Target, a DUF86 domain-containing protein from the Parcubacteria group: MKKDNTLYLRNIIDKAGEALSFCAGVTLPDFLQNNMIQSAVVMKLIVIGEEARKLPHEITDSIDLPWRMIMGFRNMAVHEYFNLDLGQVWVTVQEDLPELIRKSKKYLESTATQ

Starting nanobody: DVQLVESGGGSVQAGGSLRLSCAASGRTISDYAVAWFRQAPGKEREFVVAIVARYDVPSYADSVKGRFTISVDNAKDTVYLQMNSLKPEDTAVYYCAAVRLGRFLGSGSVYWGLGTQVTVSS

In silico complex, binder last:
């Protein structure tokens, strides 16, 4: 087994789960005041974007997610006005990462029965 | 696209108060995180306060906590910055900025107003 084309997808699921766990029990006011949680979440999002760029077309074509936007997560490291991004980061963690995980796991389950 | 227009700047003595407005047009402000930044001559632009308009949740820089209050009127698509106990160090051009809250980090584009001057005299 020299090439596992689902490796990057499993990494994406893991990193999304970690970002969610960092925010477990955290309110938006708490998130906005906690630089450590902010940095940890942002780092996971950046890695998700980097991993998404490595996905083969067979996977990105099969999963109905906005992969071009997800690949763009890596650009957060160069955003000039990061404090404005924190509201968007929060919304992404709370509303989008669960969808990312659910659809990615569904894909993995479908290929495992083959 | 959102367009932002600041108003309410002016000159005031130390200890005084000013109220800035940031009026949004073209889009509903509740779709945005909105912030005030300021820039004094010869200094880098610095963060003052942000609000996630839809949730009405603010975040303040330490230098202004307790003196400045941000609020949002979603019906008027306007964000207000009440500045109390003003100091000469608050002298700057104040800029309103916004980023759209979208899916998967949205566009990431920042929309800026033209700025309004605040001058605090000792």
């Amino acid at each position: 087994m020299k090439k596992d084309n689902t490796l990057y997808l499993r990494n994406i699921i893991d990193k999304a789960g970690e970002a969610l766990s960092f925010c477990a029990g955290v309110t938006l006011p708490d998130f906005l005041q906690n630089n450590m949680i902010q940095s940890a979440v942002v780092m996971k999002l950046i890695v998700i974007g980097e991993e998404a760029r490595k996905l083969p077309h067979e996977i990105t074509d099969s999963i109905d997610l906005p992969w071009r936007m997800i690949m763009g997560f890596r650009n957060m490291a160069v955003h000039e006005y990061f404090n404005l991004d924190l509201g968007q980061v929060w919304v992404t963690v709370q509303e989008d990462l669960p969808e990312l995980i659910r659809k990615s796991k569904k894909y993995l389950e479908s290929t495992a029965t083959q | 696209d959102v367009q932002l227009v600041e108003s309410g700047g002016g000159s005031v003595q130390a200890g005084g108060s000013l109220r800035l407005s940031c009026a949004a047009s073209g889009r509903t402000i509740s779709d945005y995180a909105v912030a005030w930044f300021r820039q004094a001559p010869g200094k880098e632009r610095e963060f003052v306060v942000a609000i996630v308009a839809r949730y009405d949740v603010p975040s303040y820089a330490d230098s202004v906590k307790g003196r400045f209050t941000i609020s949002v009127d979603n019906a008027k698509d306007t964000v207000y910055l009440q500045m109390n106990s003003l100091k000469p160090e608050d002298t700057a051009v104040y800029y309103c900025a916004a980023v759209r809250l979208g899916r998967f980090l949205g566009s990431g584009s920042v929309y800026w107003g033209l700025g309004t001057q605040v001058t605090v005299s000792s």

The site is mostly helical. The binder's CDR3 covers a hydrophobic patch around target I70, F73 and M76, bordered by acidic D96 and E99. CDR2 meets target L28, P29 and L32, and the framework rests against target Y81 and N83. Numbering runs sequentially along each chain, without an antibody scheme.

All structures and binding effects here are computed, not measured. Each variant is compared with the parent sequence, meaning the best design so far.

We begin with V52I+F104K. Binder V52 touches target L28, while F104 lies against target P66, I70, F73 and D96. When it comes to this pair, predicted binding gets far worse. No reliable pose emerges, plausibly because a charged lysine suits the hydrophobic patch poorly.

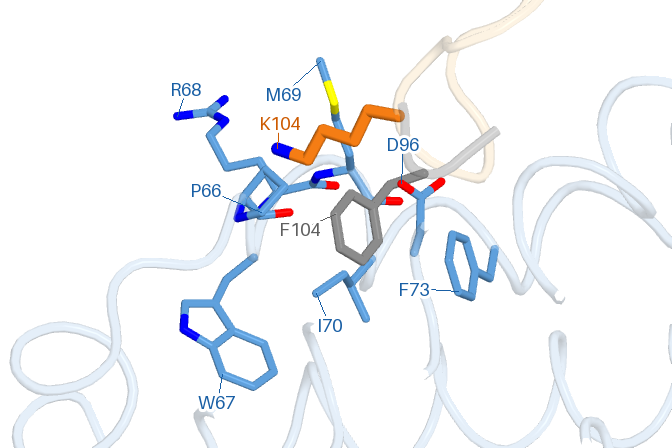
F104K on the parent's pose near target P66, I70 and F73, with old side chains gray, new ones orange and target residues blue. In every panel, a dashed line is a polar contact in that particular model; the text follows the consensus of the predictions, so the two can differ.

In Y55R+R103L+L105M, binder Y55 starts with a hydrogen bond to target E95, R103 with a salt bridge to target E99, and L105 against target F73, M76 and V89. The combination is a large predicted loss for binding. Its placement is uncertain, and removing the charge pair may contribute.

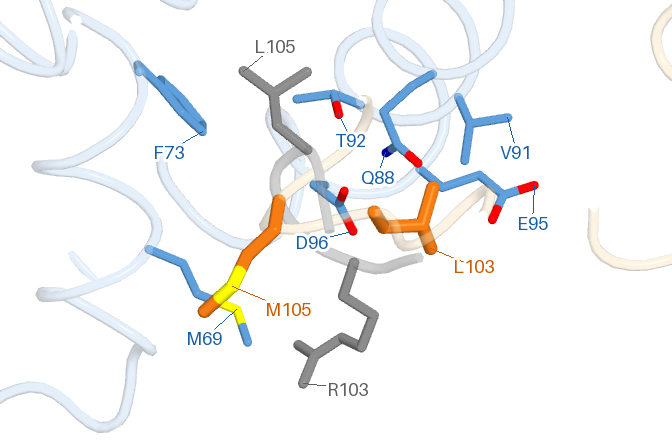
L105M and R103L on the parent's pose near target F73, T92 and D96.

L105A+G106F changes that same leucine and a glycine that only grazes target Q88. The binder bearing these edits is predicted to outperform the parent sequence, and replaces it. F106 takes over target F73, M76 and V89, while the A105 backbone bonds to target Q88. Shrinking one side chain probably makes room for its neighbor's ring.

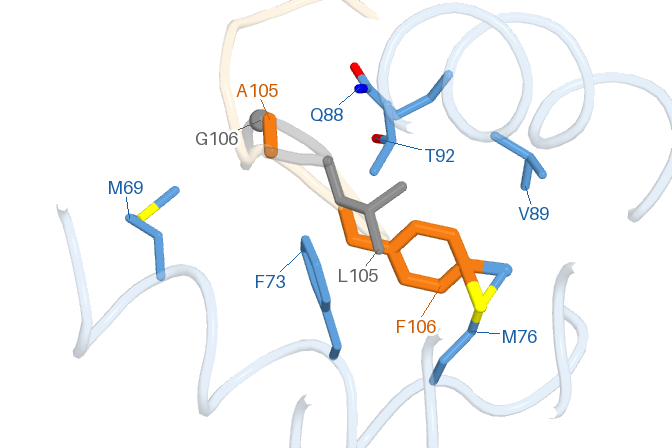
L105A and G106F beside target F73, M76 and V89.

Next is S59I+G102R+F104L. Binder S59 touches target L32, the G102 backbone bonds to target Q88, and F104 covers its patch, now including target L65. The computed outcome is a heavy loss. No convincing complex forms, so we cannot assign the blame.

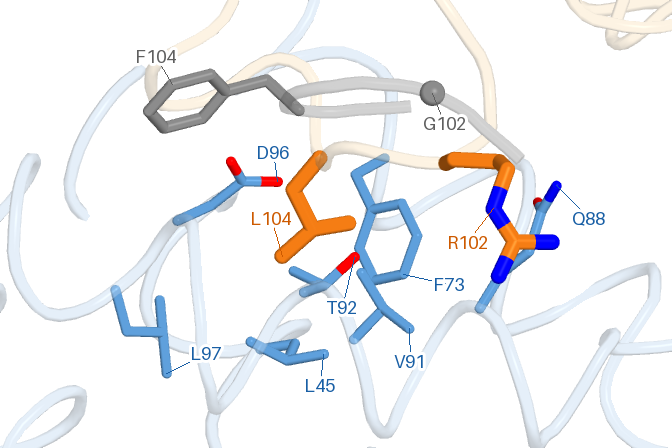
F104L and G102R near target F73, Q88 and D96.

R100G+F104S+A105L alters the phenylalanine again, along with binder R100, which brushes target Q88, and A105, which bonds to it. With these edits, the target is expected to find a much looser partner. The pose is unresolved. Serine gives up hydrophobic surface, and the restored leucine might crowd binder F106.

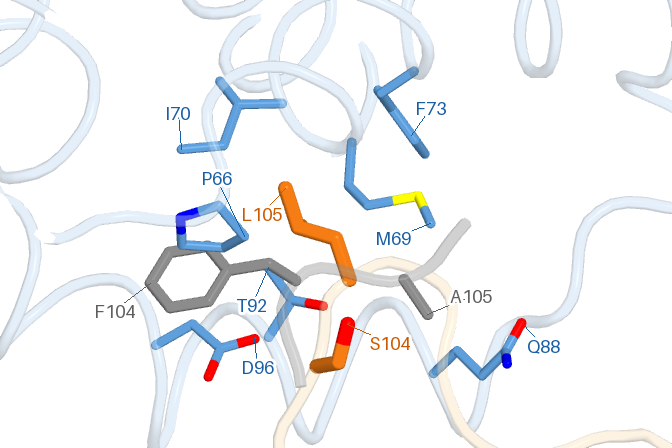
F104S and A105L near target I70, F73 and T92.

For A97F+G102H, binder A97 hardly reaches target L84, and G102 has its backbone bond to target Q88. Modelled binding gets much worse, with no dependable pose. Either new ring could disturb the shape of CDR3.

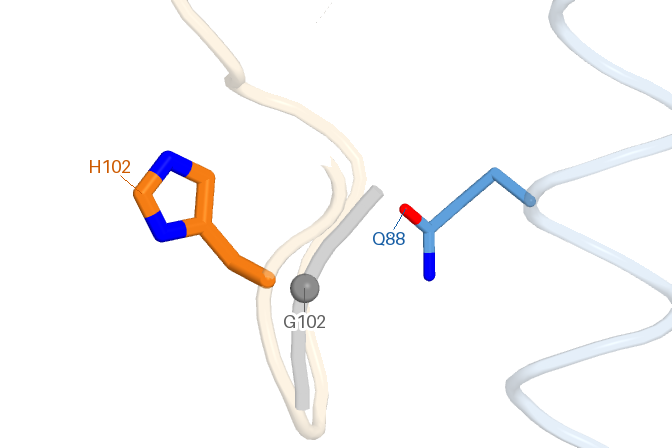
G102H beside target Q88.

A33M+G102Q+A105N replaces three small residues: binder A33 skims target L84, and the other two bond to target Q88 through their backbones. This is a predicted gain for binding, and all three edits carry forward. M33 reaches target L84 and L86, Q102 keeps its bond, and N105 meets target M69. Added nonpolar contact is a likely contributor, though no edit is isolated.

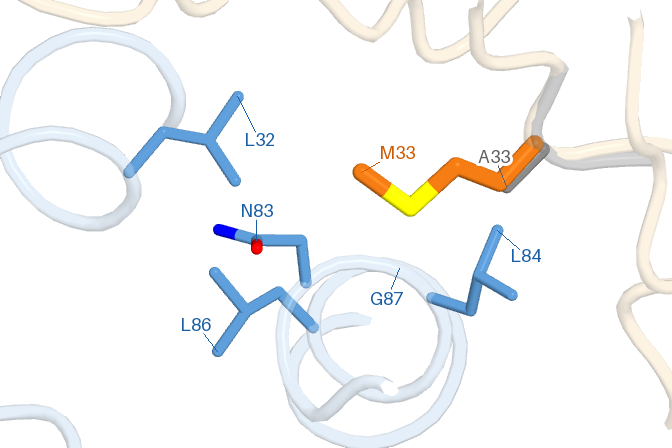
A33M beside target L84 and L86.

In V57Y+V99Y+R100H, binder V57 starts against target L28 and P29, V99 against target H79 and L84, and R100 just within reach of target Q88. The variant is predicted to underperform the parent sequence badly. The binder shifts, Y57 loses steady contact, and Y99 moves to target D85, G87 and Q88. The tyrosines may not fit the original arrangement.

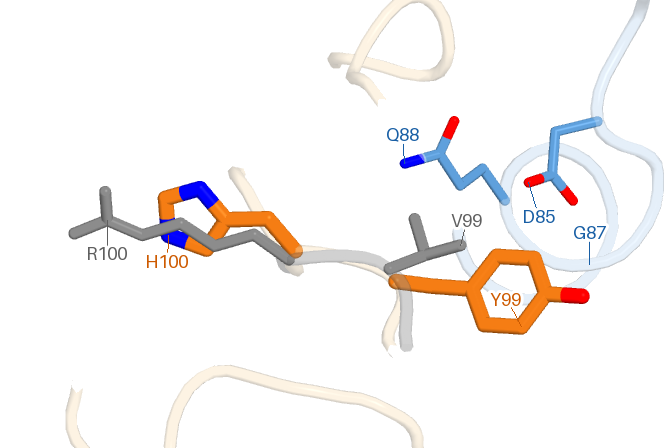
V99Y and R100H near target D85, G87 and Q88, with the parent laid onto the new pose.

Consider Q102V+F104M+F106Y. Binder Q102 bonds to target Q88, F104 contacts target P66, I70, D96 and E99, and F106 lies among target L45, F73, M76 and V89. Against the parent sequence, the modelled outcome is a large loss. M104 gives up target I70 and E99, and binder R103 loses its bridge to E99. Y106 bonds to target D96 but leaves L45 and V89, suggesting that a new hydrogen bond does not repay lost hydrophobic packing.

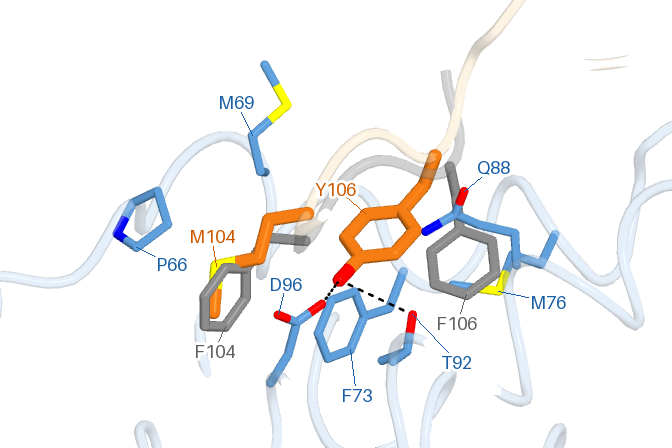
F106Y and F104M near target P66, F73, M76 and D96.

R103D+F104Y+V110T involves binder R103, now bridging target E95, D96 and E99, the neighboring F104, and V110, which touches target H79 and L84. If these edits go in, the predicted complex is far looser. No pose is trustworthy, but an aspartate facing three acids would likely be repelled.

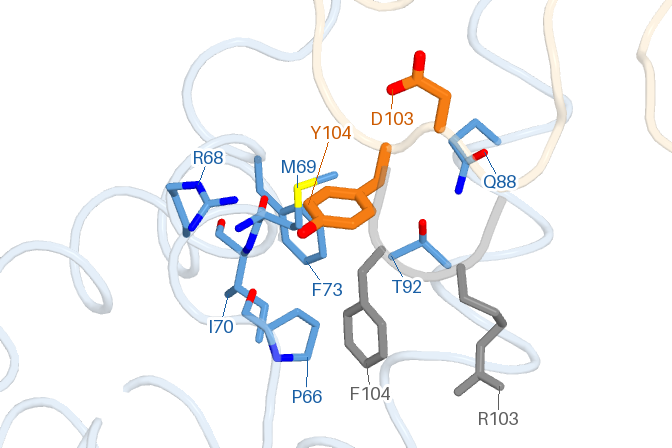
F104Y and R103D on the parent's pose near target P66, I70 and F73.

A35E+R103K+F104L changes the same arginine and phenylalanine, plus binder A35, at the edge of target L84. Here predicted binding gets far worse, and the binder finds no settled position. Keeping a positive charge at 103 does not rescue this combination, which also brings an acid near a target leucine.

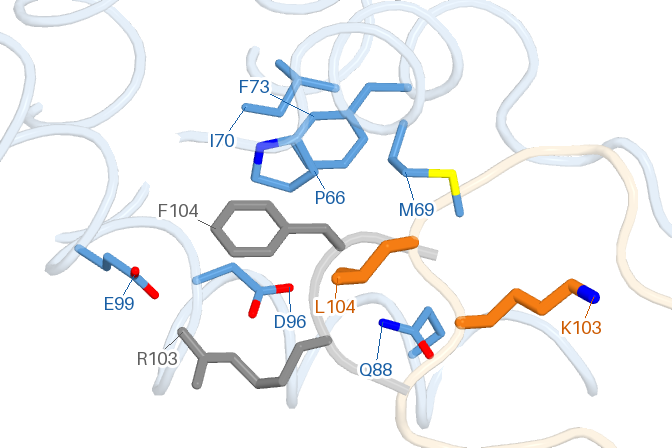
F104L and R103K on the parent's pose near target I70, D96 and E99.

In A53P+V99R+S107E, binder A53 and S107 have no lasting target contacts, while V99 touches target H79 and L84. The set is a computed gain for binding and becomes the parent sequence. R99 keeps target L84, bonds to H79 and forms a salt bridge with D85. E107 touches target G72 and bonds to N75, while P53 stays clear. The new polar pairings probably help.

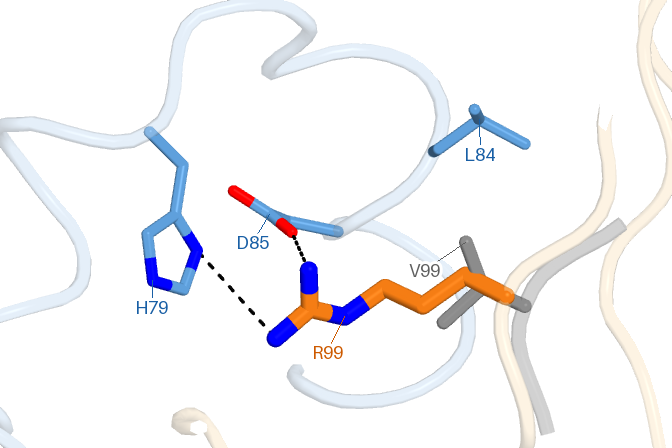
V99R beside target H79, L84 and D85.

A35V+S59G+F104W edits binder A35, now against target L84, S59, which touches target L32 and bonds to Q33, and F104 in its patch. The binder bearing them is predicted to fall far below the parent sequence. No credible pose results. Tryptophan may be too large, and glycine cannot supply the serine's hydroxyl.

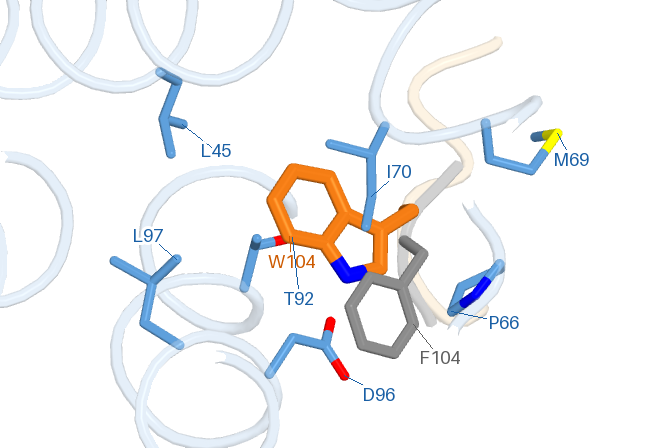
F104W near target P66, I70 and D96.

With L101F+F104Y, binder L101 starts on target G87 and Q88, and F104 on target L65, P66 and I70. The predicted outcome is a severe loss. The binder repositions, taking F101 to target S39, M43 and Y81 and leaving Y104 without steady contact. Extra bulk at either position could upset the fit.

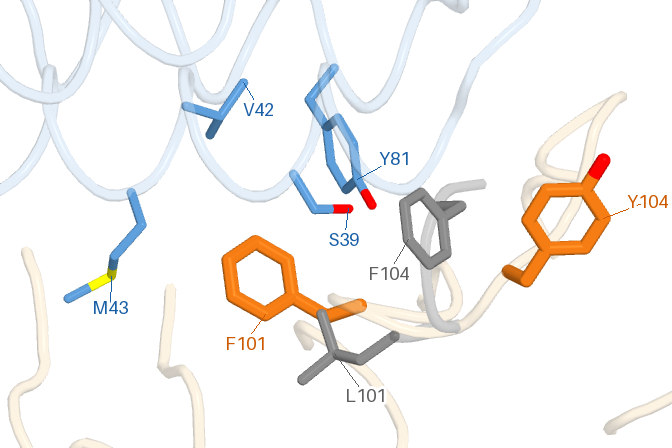
F104Y and L101F with target S39, M43 and Y81, the parent laid onto the new pose.

M33T+L101V+F106I changes that leucine, binder M33 on target L84 and L86, and F106 in its hydrophobic pocket. If these edits are made, the target is expected to find a looser partner. V101 adds target V91, but T33 loses L86, and I106 loses L45, V89 and a backbone bond to H79. The smaller side chains apparently fill the site less well.

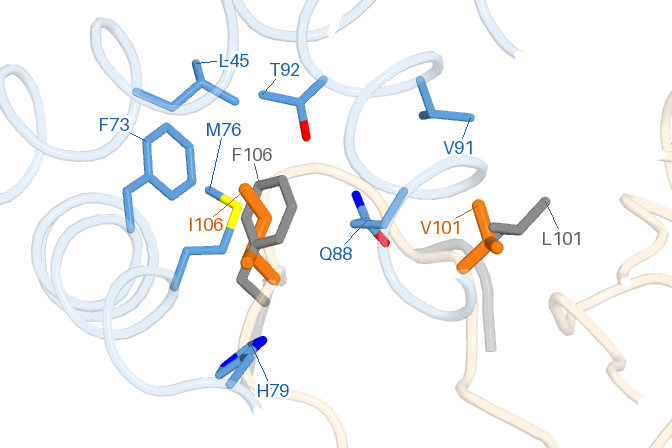
F106I and L101V near target L45, F73, M76 and V91.

For Y55L+R100S, binder Y55 rests on target L28 and R100 scarcely meets target Q88. Modelled binding gets much worse. Both contacts persist, and although binder E107 leaves target G72, the contacts do not explain so large a drop.

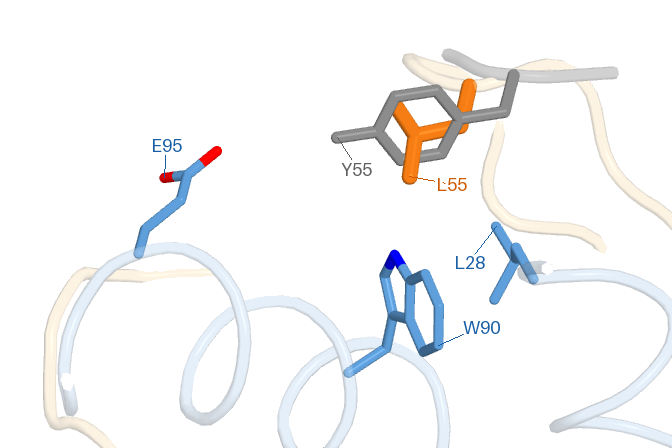
Y55L near target L28, W90 and E95.

M33V+N105Y+F106L revisits the methionine on target L84 and L86 and the ring on target F73 and M76, along with binder N105 on target M69. It is a major predicted loss for binding. With no reliable pose, we can only suspect that smaller residues at 33 and 106 again leave gaps.

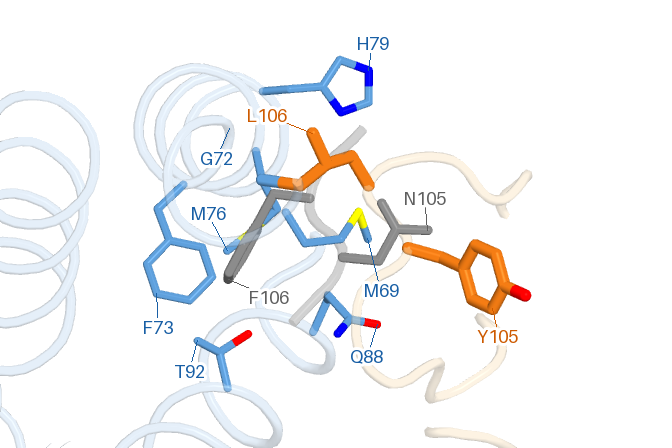
F106L and N105Y near target M69, F73 and M76.

R103W+N105R replaces the binder's bridge to target E95, D96 and E99 and its contact with target M69. The variant is predicted to underperform the parent sequence by a wide margin. Its placement is uncertain, and an arginine two positions along seemingly cannot stand in for R103.

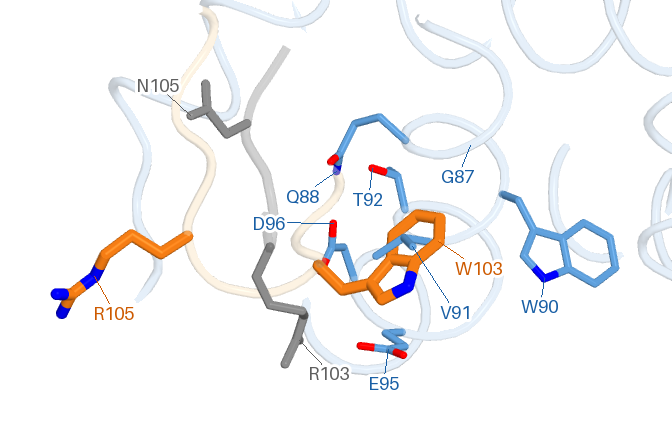
R103W and N105R on the parent's pose near target T92, E95 and D96.

V57I+N105R changes binder V57, on target L28 and P29, and the same asparagine. The computed outcome is a loss. R105 keeps target M69, and binder R54 and Y55 engage target E95, but I57 leaves L28 and binder M33, A35 and F37 lose contacts with target L84 or L86. The lost packing may outweigh the polar gains. The milder drop also suggests that R103W did much of the previous damage.

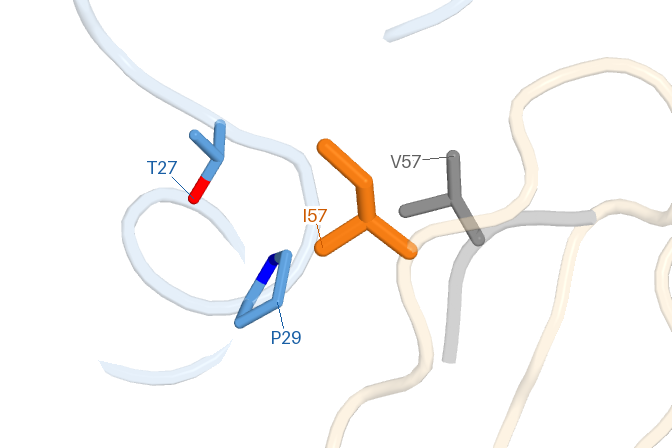
V57I near target T27 and P29, with the parent laid onto the new pose.

The best design carries A33M+A53P+V99R+G102Q+L105N+G106F+S107E. It has a confidently modelled interface and is predicted to bind far better than the starting nanobody.

Final sequence: DVQLVESGGGSVQAGGSLRLSCAASGRTISDYMVAWFRQAPGKEREFVVAIVPRYDVPSYADSVKGRFTISVDNAKDTVYLQMNSLKPEDTAVYYCAARRLQRFNFEGSVYWGLGTQVTVSS

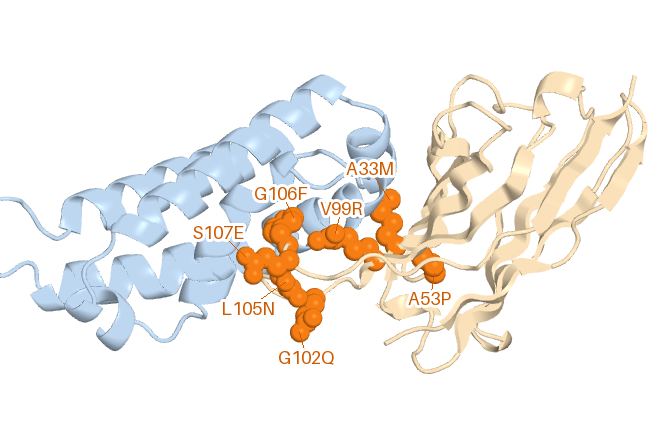
The final complex, with the target pale blue, the binder pale orange and changed side chains as orange spheres.

What does this target want? Since edits always come in groups, each preference is an inference. The predictions favor two binder phenylalanines: F104 against target L65, P66 and I70, and F106 against target L45, F73, M76 and V89, with a modest side chain between them. They favor binder R103 facing target E95, D96 and E99, R99 pairing with target D85, and E107 bonding to target N75. Further packing comes from binder M33 on target L84 and L86, Y55 and V57 around target L28, and framework aromatics on target Y81 and N83.

The predictions argue against replacing binder F104 or R103, even with similar residues, shrinking M33 or F106, and trading hydrophobic packing for a polar contact. Binder R100 also seems worth keeping: it makes little contact, yet every variant that changes it fares far worse.